# Fitting a nanobody to a Streptomyces DUF6233 protein

How does a binder cover a surface that is both oily and charged? This site, on a DUF6233 domain-containing protein from an unclassified Streptomyces, sets two adjacent phenylalanines among arginines, histidines and acidic residues. Burying an aromatic ring is generally favorable, while burying a charge costs energy unless it finds a partner.

Target sequence: MSGSEPAMPSRLELLRFLRRYLLNELARVDGWIQQETLRDEGRRGAHLRATRAAERPWWLHHEDGKPVRLHASGCFFISRHDTGGACTRREALEALAQGAEACSGCRPDTDLGVE

Starting nanobody: QVQLQESGGGLVQAGGSLRLSCAASGSDYRLIIAGWYRQAPGKEREQVAGIKDYDEINYADSVKGRFTISRDNDTVYLQMNSLKPEDTAVYYCAAEVRSKYSRSRGTIYWGQGTQVTVSS

In silico complex, binder last:
Amino acid sequence: MSGSEPAMPSRLELLRFLRRYLLNELARVDGWIQQETLRDEGRRGAHLRATRAAERPWWLHHEDGKPVRLHASGCFFISRHDTGGACTRREALEALAQGAEACSGCRPDTDLGVE
Amino acid sequence: QVQLQESGGGLVQAGGSLRLSCAASGSDYRLIIAGWYRQAPGKEREQVAGIKDYDEINYADSVKGRFTISRDNDTVYLQMNSLKPEDTAVYYCAAEVRSKYSRSRGTIYWGQGTQVTVSS
């Protein structure tokens, strides 16, 4: 035993150090898992909203309970004061068959293939 | 009948400005919703900007921050700043006009278009 060499740690000390290191690494990984979980939940929510919007891409204006004009969703000629709502492709086609006007601004009849 | 008359188009250098005007003629009607559309050669017509009543304004993403729509009674304006070559198109005014004497739905009228050309 050389008098100038440092003392070697016991096997127990080395095992306790390793345990502390692994716990620190686990805490770091747990933090990354939490961040990715939050991102996935946000991505899933955005996907669901996009799916619902895709199901009703048309907007139907009513007057006195009757459909009078059909728009694509987001059309500039939809007023917030208009009575109406989003509708499906089938509902849009039914409204046109009942005599509703296809908006000339957003041309929903072109997009529906019925012009 | 209501007629829409566009003016203010022309040739301008990139980075320049133009102001389009759209005047509606007709004494028994009022403008409800008005907007500007554009169509470049070989492309579909697209919405550029709209003004509803007096307080709901929308812009296409491609023009936000550069274009400003405004209205003075029966005249609708589009101020186009920081023009780019991709803004080259025929610009159309469109408006929904309703009779002053009726609450029923108005009719959408279209102007003949005015050419805007932006050179580099």
């Amino acid at each position: 035993m050389s008098g100038s060499e440092p003392a070697m740690p016991s096997r127990l000390e080395l095992l306790r150090f390793l345990r502390r290191y692994l716990l620190n690494e686990l805490a770091r990984v747990d933090g990354w898992i939490q961040q990715e979980t939050l991102r996935d939940e946000g991505r899933r929510g955005a996907h669901l909203r996009a799916t619902r919007a895709a199901e009703r891409p048309w907007w139907l204006h009513h007057e006195d309970g009757k459909p009078v004009r059909l728009h694509a969703s987001g059309c500039f000629f939809i007023s917030r004061h208009d009575t109406g709502g989003a509708c499906t492709r089938r509902e849009a086609l039914e409204a046109l068959a009942q005599g509703a006007e296809a908006c000339s601004g957003c041309r929903p009849d072109t997009d529906l293939g019925v012009e | 009948q209501v007629q829409l008359q566009e003016s203010g188009g022309g040739l301008v250098q990139a980075g320049g400005s133009l102001r389009l005007s759209c005047a509606a003629s007709g004494s028994d009607y009022r403008l409800i919703i008005a907007g500007w559309y554009r169509q470049a050669p070989g492309k579909e017509r697209e919405q550029v900007a709209g003004i509803k009543d007096y307080d709901e304004i929308n812009y296409a993403d491609s023009v936000k921050g550069r274009f400003t729509i405004s209205r003075d009674n029966d005249t609708v304006y589009l101020q186009m700043n920081s023009l780019k070559p991709e803004d080259t198109a025929v610009y159309y005014c469109a408006a929904e006009v309703r009779s002053k004497y009726s609450r029923s739905r108005g009719t959408i009228y279209w102007g003949q278009g005015t050419q805007v050309t932006v050179s580099s």

All structures and binding effects here are computed, not measured. Each trial mutates the template, meaning the best design so far. Residues are numbered sequentially along each chain, without an antibody numbering scheme.

## Trial 1

Q: What does Tyr54→Glu do in the binder's CDR2?

A: It is predicted to be tolerated, with no gain, so the template stays. Neither side chain makes steady contact with the target.

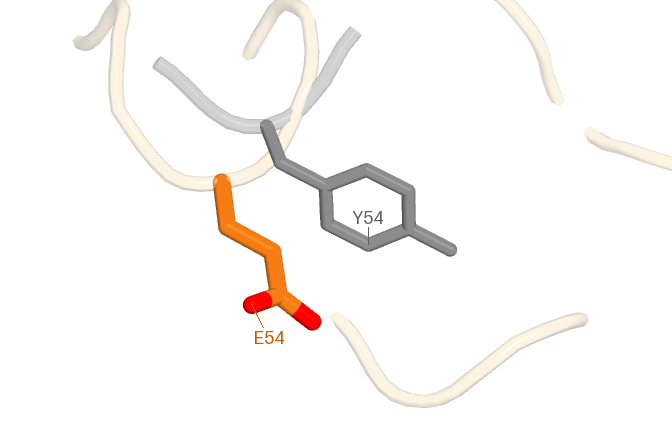
Tyr54→Glu, with the old side chain gray and the new orange; target residues, blue in close-ups, are too distant to appear. In every panel, a dashed line is a polar contact in that particular model; the discussion ignores those that don't recur across predictions.

## Trial 2

Q: What about Asn58→Arg in CDR2 with Arg105→Leu in CDR3?

A: Predicted binding is about the same, and the template stands. Arg58 still touches target Phe76 and adds a hydrogen bond to the Gly74 backbone. Leu105 keeps arginine's contacts with target His61, Glu63, Val68 and Arg69, suggesting that these need no positive charge.

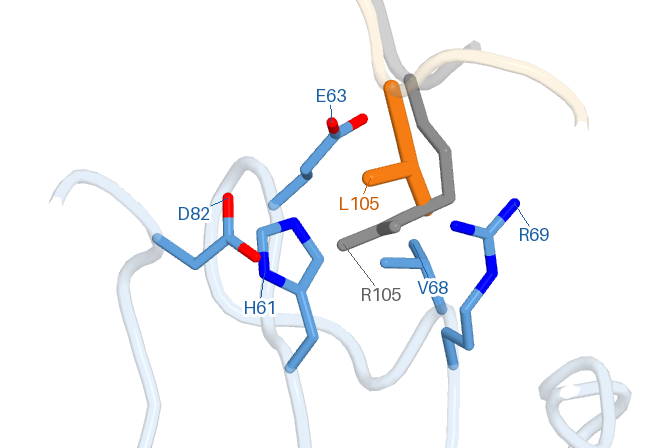
Arg105→Leu beside target His61, Glu63, Val68 and Arg69.

## Trial 3

Q: How does Gly35→Ile in CDR1 fare?

A: It is predicted to strengthen binding and enters the template. Glycine has no steady contact, whereas isoleucine reaches both target rings, Phe76 and Phe77. Binder Tyr37 and Gln47 lose their contacts with that pair, but filling a gap with hydrocarbon plausibly outweighs the loss.

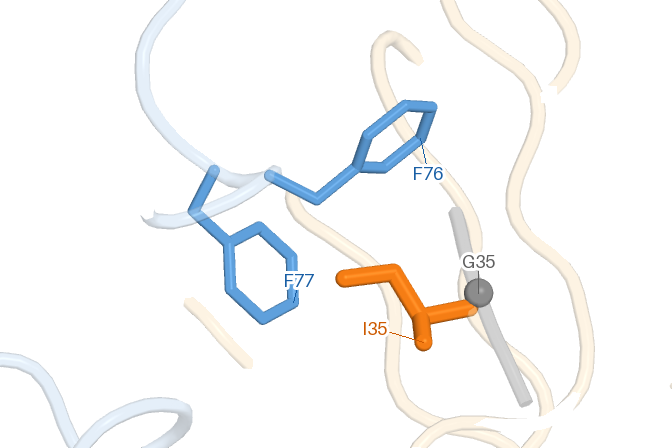
Gly35→Ile with target Phe76 and Phe77.

## Trial 4

Q: What follows from Asp55→Asn in CDR2 plus Arg105→Lys?

A: The pair is predicted to be neutral and is not kept. Binder Asp55 only grazes target Arg80 in this template, so there is probably little to lose. Lys105 holds target Glu63 but gives up packing against His61, Val68 and Arg69.

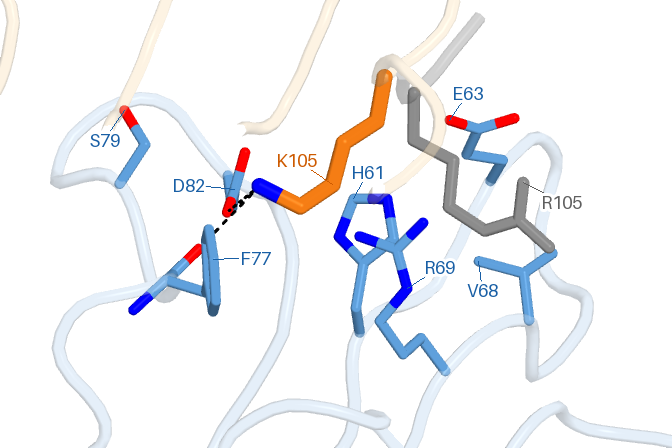
Arg105→Lys near target His61, Glu63, Val68 and Arg69.

## Trial 5

Q: What happens with Ala34→Pro in CDR1?

A: It is predicted to weaken binding, so alanine stays. Either residue only brushes target Phe76. Elsewhere, despite some new contacts, binder Arg45 loses its hydrogen bond to target Ser104, and binder Ala94 leaves target Phe77. Proline may act indirectly, by constraining the backbone beside Ile35.

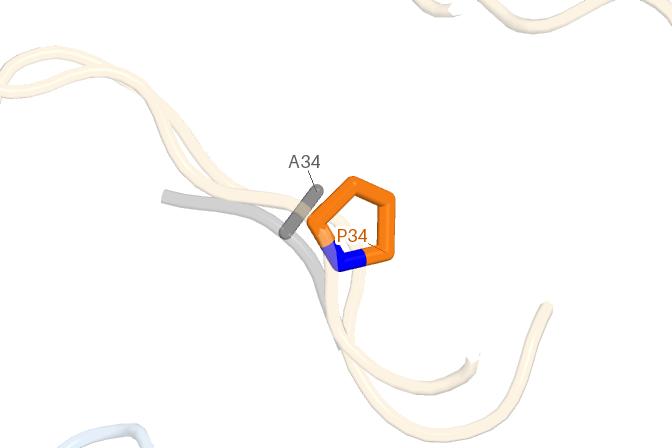
Ala34→Pro, with no target residue near enough to draw.

## Trial 6

Q: What is the effect of Ile35→Lys?

A: It is predicted to be severely damaging and is dropped. No reliable bound structure emerges, but the likely problem is a charge placed where isoleucine meets target Phe76 and Phe77.

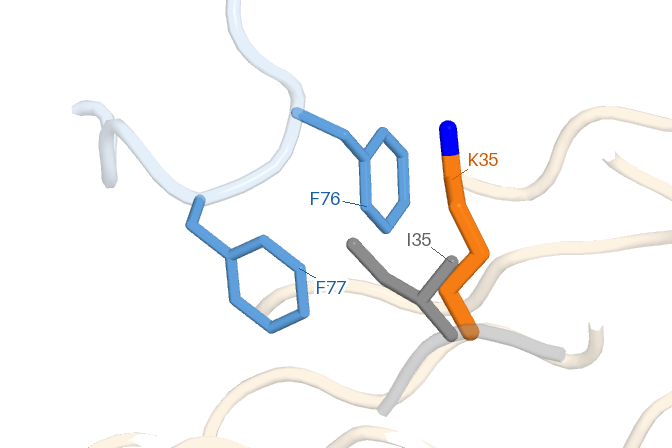
Ile35→Lys with target Phe76 and Phe77.

## Trial 7

Q: How do Asn58→Ser and CDR3's Ile108→Met fare together?

A: They are expected to hurt badly, and neither is kept. In the template, Asn58 rests against target Phe76, and Ile108 against target Arg69 and Phe77. The variant cannot be placed with confidence, and neither mutation can be blamed alone.

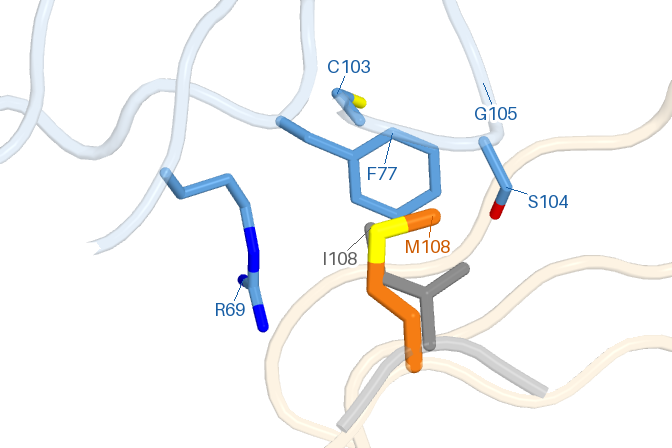
Ile108→Met near target Arg69, Phe77 and Ser104.

## Trial 8

Q: What do Gly50→Asp and Ile51→Phe do in CDR2?

A: The variant is predicted to bind far more weakly and is set aside. Both original residues lie at the fringe of target Phe76. Added bulk or charge may disturb that region, though there is no dependable bound structure to show how.

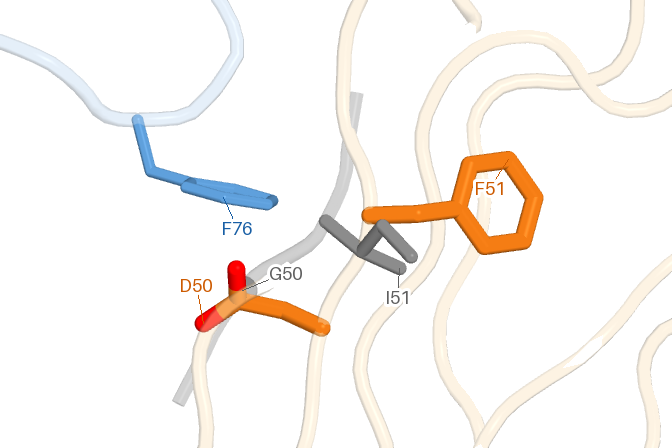
Gly50→Asp and Ile51→Phe beside target Phe76.

## Trial 9

Q: What comes of Glu96→Leu in CDR3?

A: It is predicted to be advantageous and joins the template. Leucine gives up a salt bridge to target Arg69 but keeps the contact with Phe77, and binder Arg98 gains a salt bridge to target Asp82. A nonpolar neighbor probably suits the ring better than a carboxylate, which is costly to shield from water.

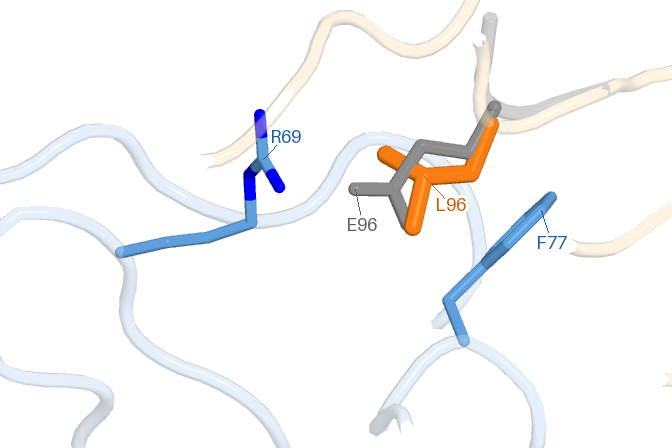
Glu96→Leu with target Arg69 and Phe77.

## Trial 10

Q: How does the template respond to Ile108→Ala?

A: The mutation is predicted to weaken binding greatly, so isoleucine remains. The bound arrangement is uncertain, but a methyl group is presumably too short to replace isoleucine's packing against target Arg69 and Phe77.

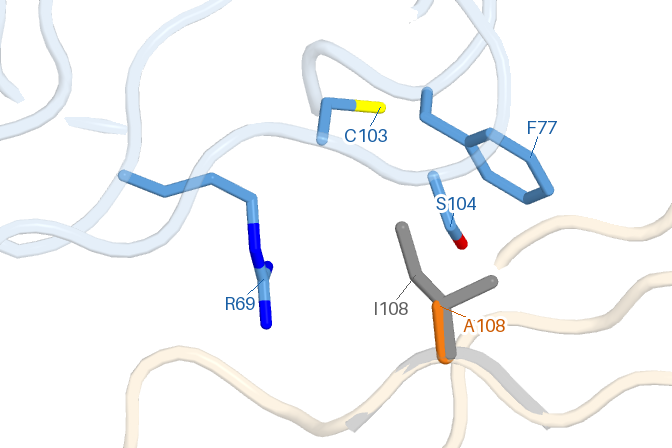
Ile108→Ala laid onto the earlier design's pose, near target Arg69 and Phe77.

## Trial 11

Q: What about Ala34→Ser with Arg103→Asn in CDR3?

A: They are predicted to be tolerated, leaving the template unchanged. Before and after, these positions only skim target Phe76 and Glu63, respectively. Unlike proline, serine keeps an ordinary backbone, which may explain the difference at position 34.

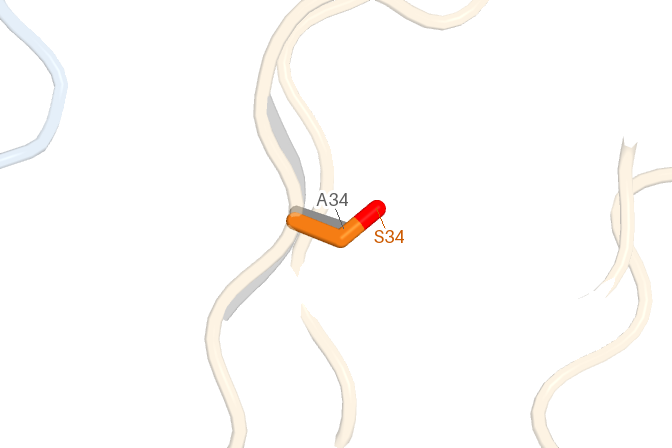
Ala34→Ser, with no target residue within drawing range.

## Trial 12

Q: What does Gly50→Thr do?

A: It is predicted to be highly damaging, and glycine stays. Glycine has only marginal contact with target Phe76, and the variant yields no trustworthy complex. Together with trial 8, this suggests little room for a side chain, or a backbone shape that requires glycine.

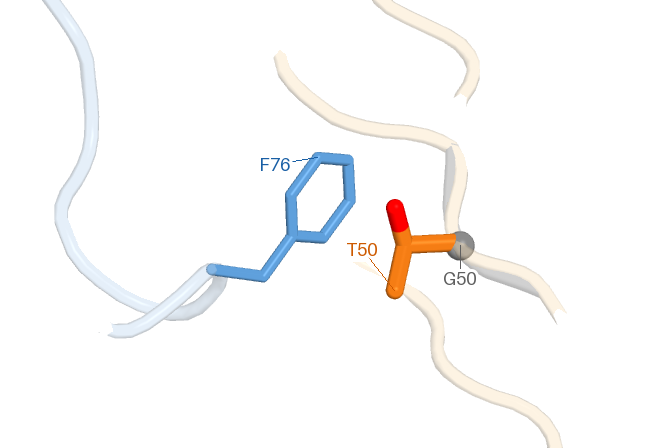
Gly50→Thr laid onto the earlier design's pose, beside target Phe76.

## Trial 13

Q: What happens when CDR2's Lys52→Arg accompanies Arg105→Pro?

A: The variant is predicted to bind more tightly and becomes the template. Arg52 keeps lysine's hydrogen bonds to the target backbone at Phe76 and Ile78, and its broader guanidinium group also reaches Cys75. Binder Asp53 now engages target Ser79 and Arg80.

Pro105 still lies against target Glu63 and Val68, and its backbone hydrogen bond shifts from Glu63 to Arg69. A salt bridge to target Glu101 disappears, but so does a like charge beside Arg69. Either mutation, or both, could supply the gain.

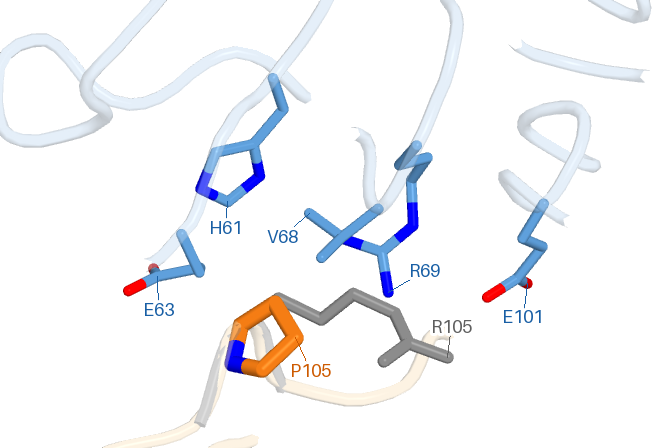
Arg105→Pro among target His61, Glu63, Val68, Arg69 and Glu101.

## Trial 14

Q: How do Ile33→Lys in CDR1 and Ala95→Val in CDR3 fare?

A: They are expected to hurt greatly and are discarded. Ile33 nestles against target Phe76, Phe77 and Ser79; lysine hydrogen-bonds to that loop's backbone but leaves Phe77. Binder Arg45 also loses its bond to target Ser104. Position 95 hardly reaches Phe77 with either side chain.

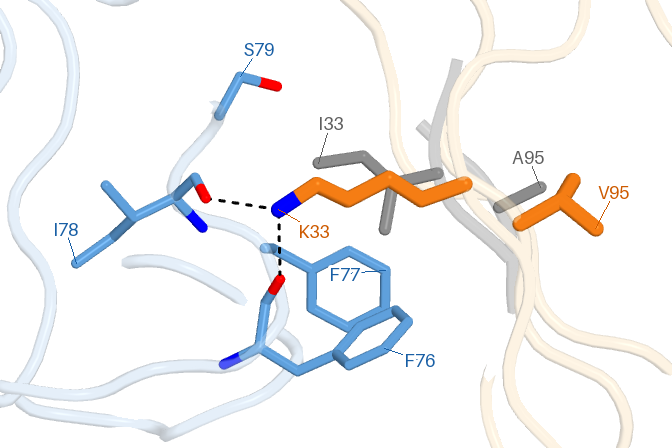
Ile33→Lys and Ala95→Val with target Phe76, Phe77, Ile78 and Ser79.

## Trial 15

Q: What if Ile33→Lys is paired with Tyr54→Glu?

A: The pair is predicted to weaken binding sharply, so the template holds. Lys33 touches both target rings and bonds to Ser79, while Glu54 gains a salt bridge to target Arg80. However, binder Arg45 and Asp53 lose hydrogen bonds to the target backbone. New polar contacts need not add up to a better interface.

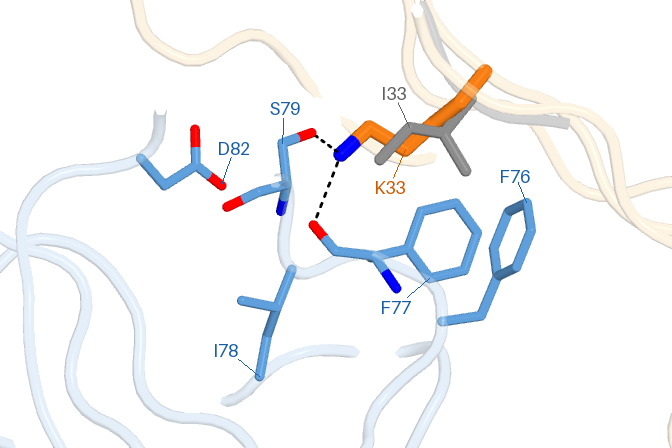
Ile33→Lys near target Phe76, Phe77, Ser79 and Asp82.

## Trial 16

Q: What results from Tyr54→Glu with Asn58→Pro?

A: This design is predicted to bind much more weakly and is not adopted. Glu54 meets target Arg80 and Pro58 still touches target Phe76, but binder Arg52 loses its hold on Phe76, and binder Asp53 its bond to target Ser79. Since Tyr54→Glu alone is neutral in an earlier template, proline distorting CDR2 is the likelier cause.

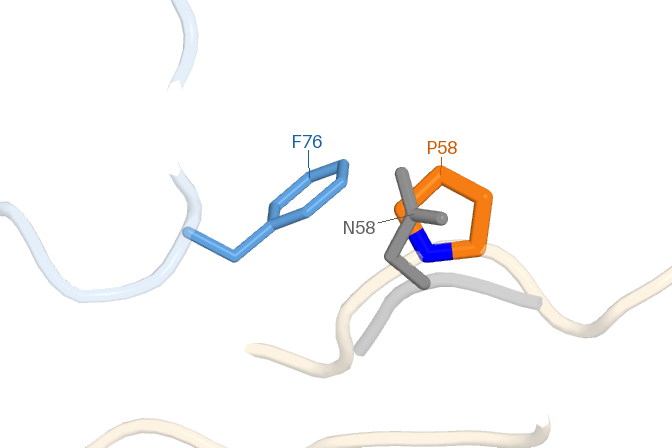
Asn58→Pro beside target Phe76.

## Trial 17

Q: What does Ala95→Val do alone?

A: It is predicted to be tolerated, without improving the template. Valine, like alanine, makes only glancing contact with target Phe77. This points to the lysine as the problem in trial 14.

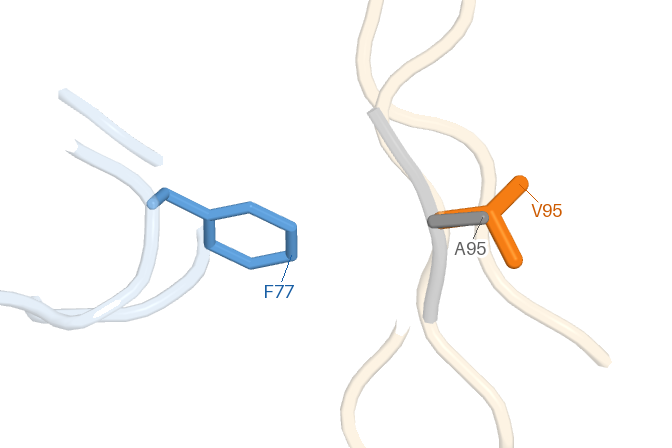
Ala95→Val beside target Phe77.

## Trial 18

Q: What does Ile33→Lys do by itself?

A: It is predicted to be very damaging, so isoleucine is retained. Lysine touches both target rings and bonds to the backbone of Phe76 and Ile78, yet binder Asp53 loses target Ser79 and binder Arg45 loses its bond to target Ser104. All three Lys33 variants lack that Arg45 bond, suggesting that a charge here unsettles the wider interface.

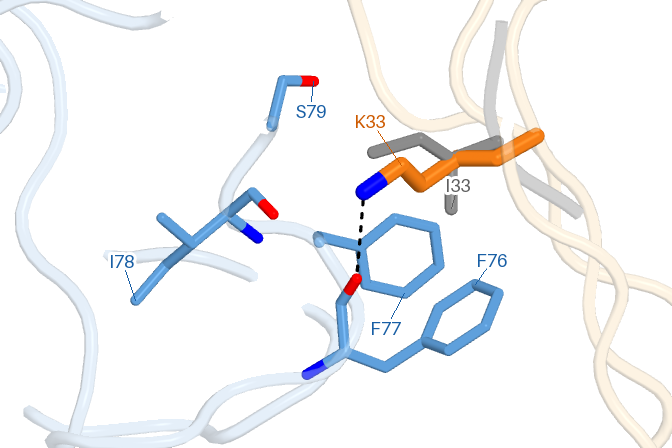
Ile33→Lys with target Phe76, Phe77, Ile78 and Ser79.

## What this target wants

The best design comes from trial 13 and carries Gly35→Ile, Lys52→Arg, Glu96→Leu and Arg105→Pro. It is predicted to bind far more tightly than the starting nanobody, though confidence in its modelled interface is moderate.

Final sequence: QVQLQESGGGLVQAGGSLRLSCAASGSDYRLIIAIWYRQAPGKEREQVAGIRDYDEINYADSVKGRFTISRDNDTVYLQMNSLKPEDTAVYYCAALVRSKYSRSPGTIYWGQGTQVTVSS

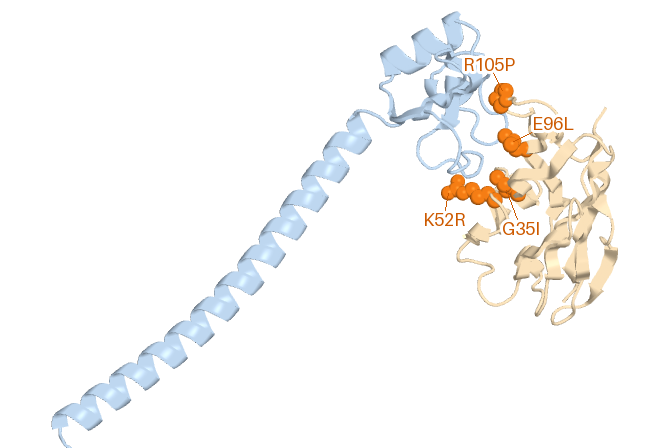
The whole final complex, with the target pale blue, the binder pale orange and side chains that differ from the start as orange spheres.

The predictions favor a nonpolar cradle around target Phe76 and Phe77, built from binder Ile33, Ile35, Leu96 and Ile108. At position 96, leucine is preferred even at the price of a salt bridge.

Polar contacts surround that core in the favored design. Binder Arg52 bonds to the backbone of the target's aromatic loop, Asp53 to target Ser79 and Arg80, and framework Arg45 and Trp110 to target Ser104. Binder Asp55 and Arg98 pair with target Arg80 and Asp82, respectively. Binder position 105 appears permissive and needs no charge.

In the binder, the predictions disfavor lysine at 33 or 35, alanine at 108, replacing Gly50, and proline at 34 and probably 58. They favor keeping the aromatic pair snugly covered over adding polar contacts that disturb that fit.